# Designing a minibinder against a Sen15 domain protein

The target was the tRNA-splicing endonuclease subunit Sen15 domain-containing protein from Xylariomycetidae.

Target sequence: MEKQTHTHDLVAAVYENLENQQDWTSLKKHVFAPESNKPFPRPLISGLPPRRIYIHPDDQIEMIKNNTMNAAAQTPEVEWVLSTSLNETISLEFLSAIFDTMDRPSGLPSGRSKRLLLAVRHDDSTVVYYFVHDGIVKPRQN

Starting binder: LRLILTSPDGDTVPVTKDPASIDAALAELERRRAQRPPLPPEPERYGVSVTGKDRSFYIEVYPRDSNGELMTEDQRERAIKALILRLSN

Structure prediction before any mutation:
Amino acid sequence: MEKQTHTHDLVAAVYENLENQQDWTSLKKHVFAPESNKPFPRPLISGLPPRRIYIHPDDQIEMIKNNTMNAAAQTPEVEWVLSTSLNETISLEFLSAIFDTMDRPSGLPSGRSKRLLLAVRHDDSTVVYYFVHDGIVKPRQN
Amino acid sequence: LRLILTSPDGDTVPVTKDPASIDAALAELERRRAQRPPLPPEPERYGVSVTGKDRSFYIEVYPRDSNGELMTEDQRERAIKALILRLSN
Repeated sequence: MEKQTHTHDLVAAVYENLENQQDWTSLKKHVFAPESNKPFPRPLISGLPPRRIYIHPDDQIEMIKNNTMNAAAQTPEVEWVLSTSLNETISLEFLSAIFDTMDRPSGLPSGRSKRLLLAVRHDDSTVVYYFVHDGIVKPRQN
Repeated sequence: LRLILTSPDGDTVPVTKDPASIDAALAELERRRAQRPPLPPEPERYGVSVTGKDRSFYIEVYPRDSNGELMTEDQRERAIKALILRLSN
């Protein structure tokens, strides 16, 4: 009971920050993965950022080569957010369970990993975000 | 847990879950950056590769703070340090 109430309040606080401070739209809360109907270990948020927030390094190289970087950078994609508290540790087991439950986005090239935003809510209600990539990510230096 | 800190320049330094180790790694990356020509302005992100027994993740600081404003370099360093300290197997 107390754990569920805490998680509900945590997700709500992150939702509010995304909407009111980060200017995301089309926000939705998900207890189950939309395609597989598998339950997430805790509810995730999906939404549309006001700008594209991530471009895979391989795509970035190709866009620079083709001089299309500005057009791609202006087309945001739906992003997924995992809400956590500063008071909890972030285990690799927990991250694995989240990613294993997430649907693989349609059209994702073979060999590319899933990604999400990790939100960390602090005791003063500020929220710090991180990109989390499931698996190997190509280093920029090569 | 294997942890590798990555600078915005793409340099890497191994770290442990110890504040002194993280501070030393950040200082080393700052020294290397000071010895190089300035890089293009975007994007500037610290990241950490974390490898457990069966799974690996790469985690990068998001560029905007809680108010939606771009983080300073000091904010990014504090954010990546705080993240590393909370990771567990």

All structures and binding effects described here, however plausible, were computed and not measured.

Design 1. Following L83→F and R86→I in its second helix, the binder was predicted to bind about as tightly as the parent sequence, which was retained. F83 kept leucine's packing on target Y130 and also reached target L118. I86 gave up arginine's hydrogen bonds to the backbone of target S85, L86 and E88, but kept the main-chain bond to target I90. Gains and losses may have cancelled.

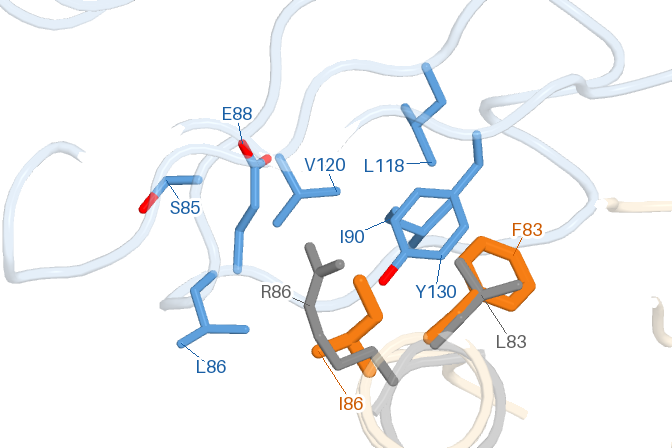
Binder L83→F and R86→I near target L86, I90, L118 and Y130, with old side chains gray, new ones orange and target residues blue. Throughout, dashed lines are the polar contacts of just the one model drawn; the text goes by what most predictions agree on, which may be fewer bonds.

Design 2. Carrying the loop changes Y62→M and R64→I, the binder was probably no different in affinity from the parent. Methionine held the backbone bond to target Y129 and the packing on Y129 and F131, but lost tyrosine's reach to target I53 and L117. I64 removed a positive charge near target R51, which might have compensated. Neither change was kept.

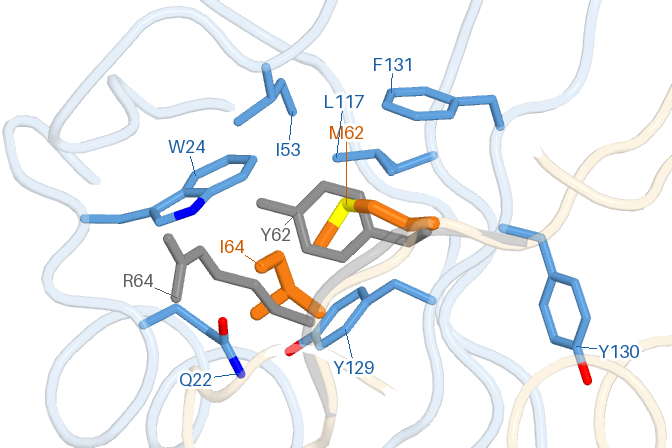
Binder Y62→M and R64→I with target Q22, I53, L117, Y129 and F131.

Design 3. Introduced into a binder loop, L70→F was neutral for predicted binding and was dropped. Neither side chain touched the target consistently, so the ring apparently had nothing to pack against.

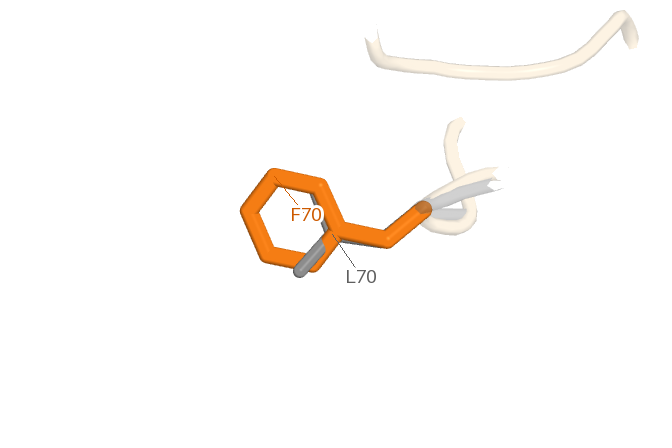
Binder L70→F, with no target residue close enough to draw.

Design 4. V61→I, in the binder's fourth strand, tied with the parent in computed binding, and valine stayed. Both branched side chains rested on target Y130, and the extra carbon found no new partner.

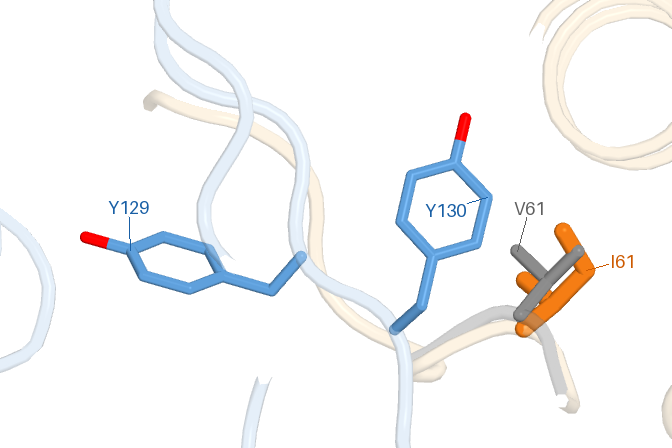
Binder V61→I beside target Y129 and Y130.

Design 5. The variant with the loop changes S66→Y and G68→R was likely to bind about as well as the parent, and was set aside. Serine had hydrogen-bonded to target N17, Q22 and V127 and nestled against T126 and V127. Bulky tyrosine kept only the backbone bond to Q22. R68 formed a salt bridge with target D23, though its contribution was not tested alone.

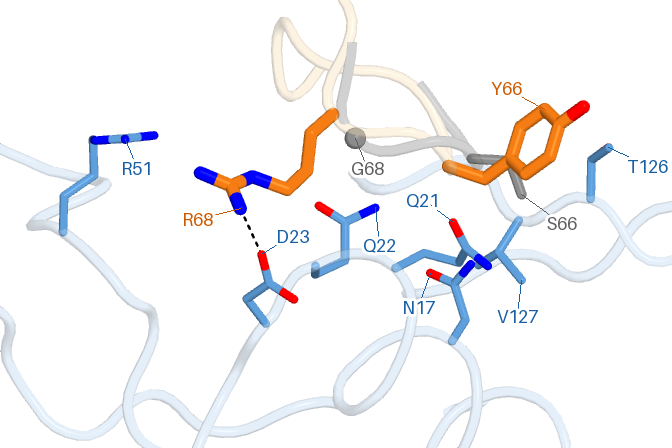
Binder S66→Y and G68→R with target N17, Q22, D23, T126 and V127.

Design 6. With R55→G, in the loop before the fourth strand, predicted binding matched the parent's, so the parent stood. Arginine had made salt bridges with target D100 and D134 and a hydrogen bond to target S96. Glycine lost these, while binder D54 came against target L92 and E93. Salt bridges often yield little once the cost of shedding water is paid, which may have applied here.

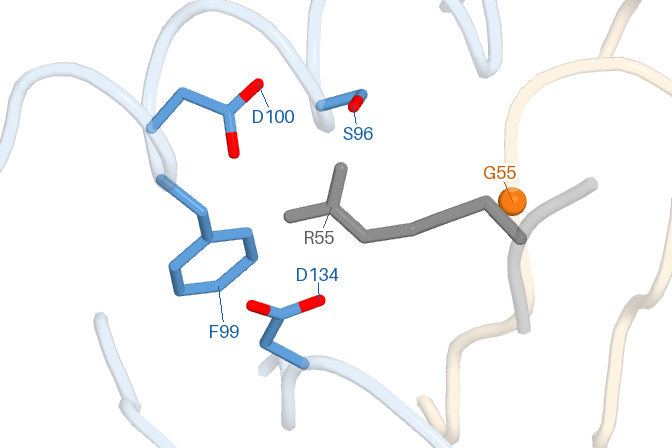
Binder R55→G with target S96, F99, D100 and D134.

Design 7. Carrying S66→L, the binder was probably neither stronger nor weaker than the parent, and serine was retained. Leucine exchanged all of serine's hydrogen bonds for packing on target Q21. Together with design 5, this suggested that the polar network was replaceable.

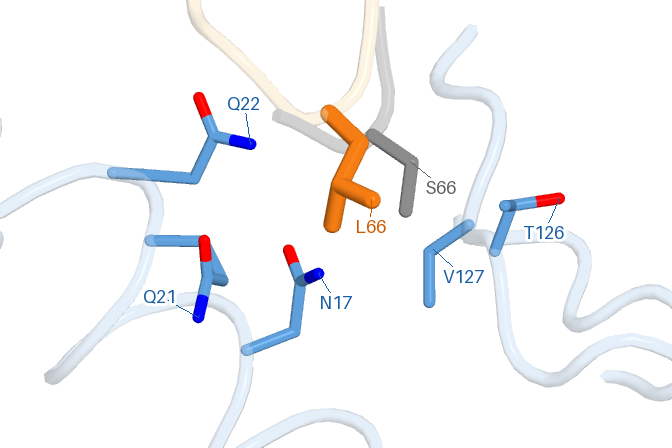
Binder S66→L among target N17, Q21, Q22, T126 and V127.

Design 8. In the same loop, D65→L was a setback for predicted binding and was discarded. The backbone hydrogen bond from this position to target Q22 disappeared, and leucine only grazed that residue. Binder Y62 also lost target L117, and binder S66 its backbone bond to target N17. Since these losses extended to neighbours, aspartate may have helped to shape the loop.

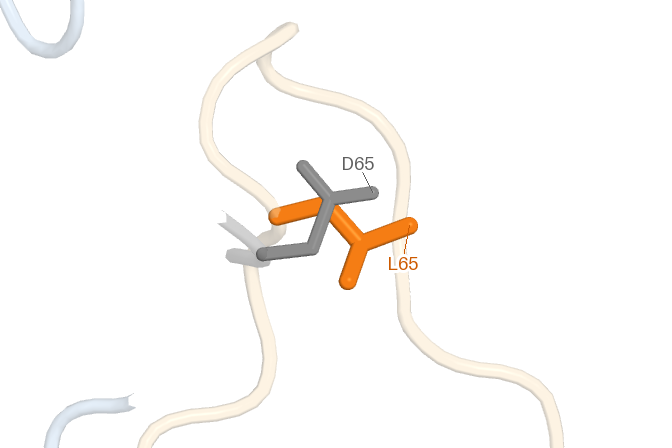
Binder D65→L, with no target residue within drawing range.

Design 9. Between E60→R, in the fourth strand, and the parent, computed binding was a tie, and glutamate stayed. Arginine lost the hydrogen bond to target H133 but preserved both backbone pairing and packing with target F131. The main chain seemed to matter more here than the charge.

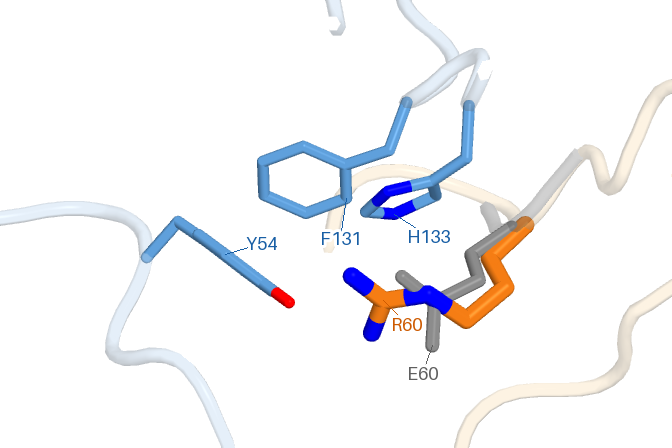
Binder E60→R beside target F131 and H133.

Design 10. The variant with E60→P and Y62→L was expected to bind far less avidly than the parent, and was rejected. P60 touched target F131 and H133, but the backbone bond to F131 was gone. L62 lost the backbone bond to target Y129 and nearly all of tyrosine's packing, and binder V61 left target Y130. Proline has no amide hydrogen to donate and fits poorly in paired strands, so it plausibly broke the pairing, although neither change was tested alone.

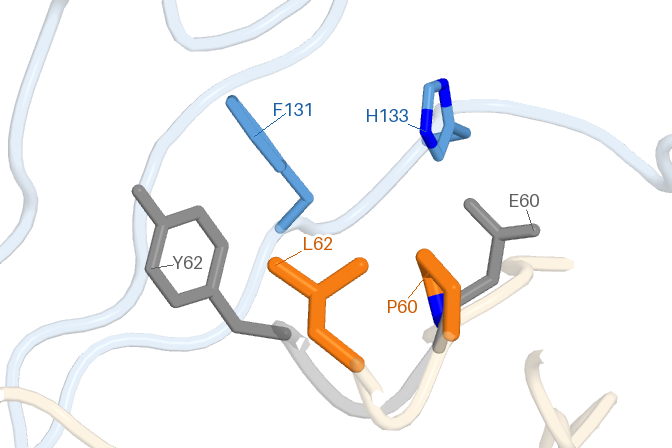
Binder E60→P and Y62→L near target F131 and H133, with the old binder laid onto the new pose.

Design 11. Following R55→L, the binder was predicted to hold the target as tightly as the parent, which remained in place. Leucine traded the salt bridges for packing on target L92, E93 and S96. As with glycine, the positive charge appeared dispensable.

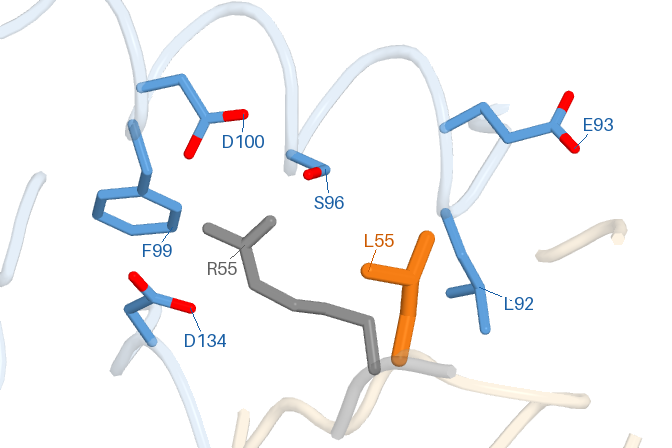
Binder R55→L with target L92, E93, S96, D100 and D134.

Design 12. Carrying I59→T in the fourth strand, the binder probably had the parent's affinity, and the change was not adopted. Threonine kept contact with target V132 but lost target Y130. Its branched shape suits a strand, which may explain why a smaller, more polar residue was tolerated.

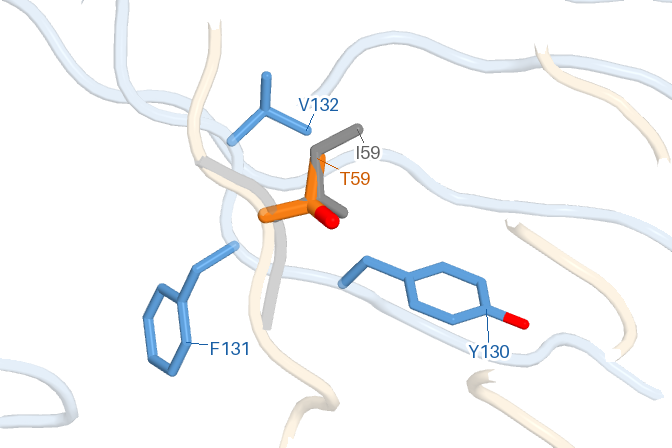
Binder I59→T beside target Y130, F131 and V132.

Design 13. Introduced together, P8→A and R86→S improved predicted binding, and this design became the parent sequence. Loop position 8 only brushed target R140, before and after. S86 kept the main-chain bond to target I90 while shedding arginine's other hydrogen bonds and its packing on target L86, I90 and V120. The contacts did not explain the gain, and neither change could be credited alone.

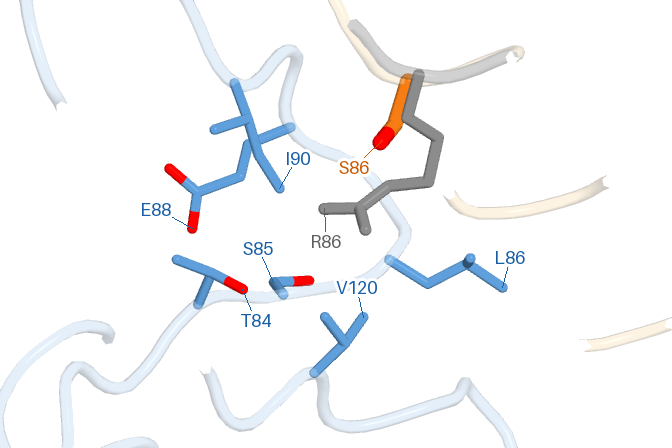
Binder R86→S with target S85, L86, E88, I90 and V120.

Design 14. S66→T drew level with the new parent in computed binding and was not kept. Threonine, which also bears a hydroxyl, reproduced serine's contacts with target N17, Q22, T126 and V127.

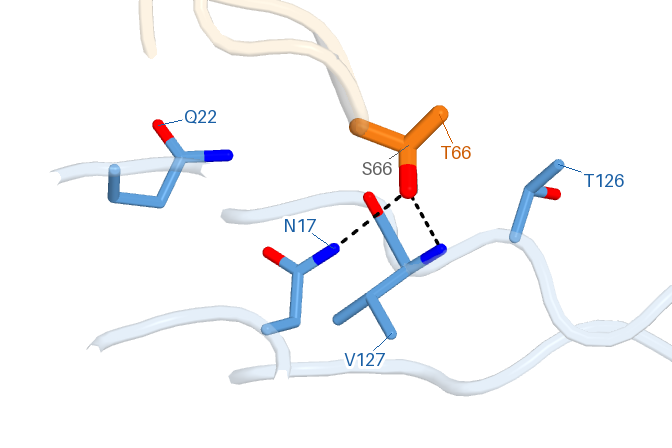
Binder S66→T with target N17, Q22, T126 and V127.

Design 15. The S66→G variant was likely to bind about as well as the parent, so serine again stayed. Glycine lost the hydroxyl and the packing, yet bonded to target N17, Q22 and V127 through its backbone. No particular side chain seemed necessary here.

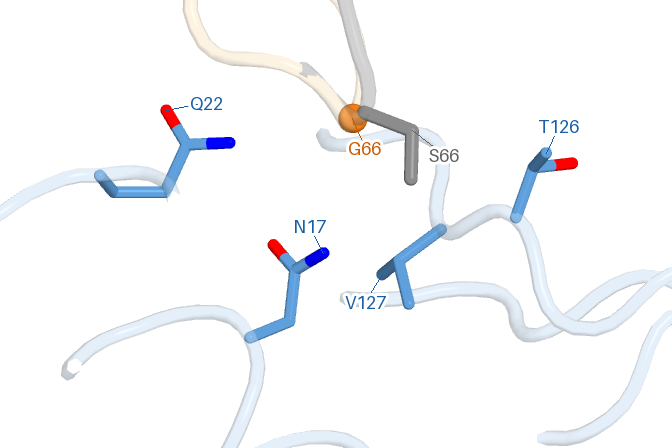
Binder S66→G with target N17, Q22, T126 and V127.

Design 16. Following T6→I in the first strand, the binder was predicted to bind more tightly, and it became the parent sequence. Neither residue made a lasting contact with the target. Isoleucine might have steadied the binder's own sheet, but the interface offered no explanation.

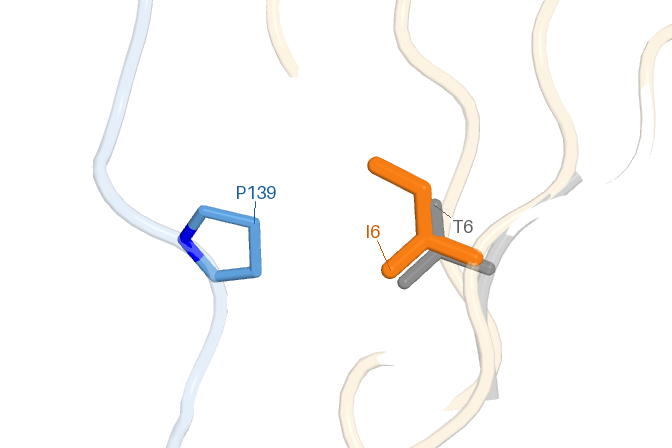
Binder T6→I near target P139.

Design 17. Carrying S86→I, the binder was probably weaker than the parent, and serine was retained. Isoleucine kept the main-chain bond to target I90 and added packing on target L86, I90 and V120, while binder L87 lost its contact with I90. The branched side chain may have displaced its neighbour, a contact also lost in design 1. More packing at position 86 thus brought no predicted benefit.

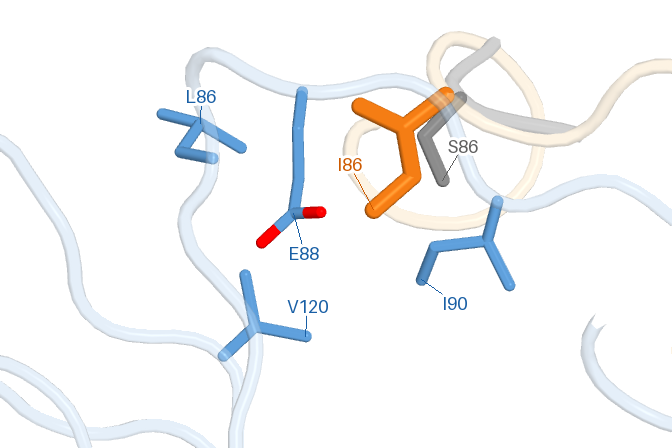
Binder S86→I with target L86, E88, I90 and V120.

The best binder overall was design 16, which carried T6→I, P8→A and R86→S and was predicted to bind far better than the starting sequence.

Final binder: LRLILISADGDTVPVTKDPASIDAALAELERRRAQRPPLPPEPERYGVSVTGKDRSFYIEVYPRDSNGELMTEDQRERAIKALILSLSN

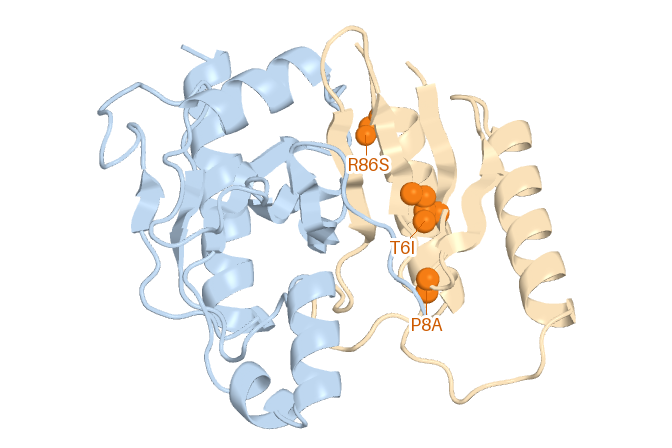
The final complex, with the target pale blue, the binder pale orange and side chains that differ from the start as orange spheres.

The predictions favored a binder that paired its backbone with the target's strand, with binder S56, Y58, E60 and Y62 bonding to target G135, H133, F131 and Y129. Hydrophobic side chains accompanied this pairing. Binder F57 lay on target L92, L95 and F99, and Y58 on target H133 and V137, though neither was varied. Binder I59, V61, A79 and L83 gathered around target Y130, and Y62 reached target I53 and L117. Binder S86 and S88 added main-chain bonds at target I90 and L92.

The preferred side chains were aspartate over leucine at binder position 65, small serine over isoleucine at 86, and isoleucine over threonine at 6, outside the steady interface. Positions 55 and 66 accepted very different residues, and position 60 accepted either charge. Above all, the predictions argued against changes that broke the backbone pairing, as proline at 60 combined with leucine at 62 did.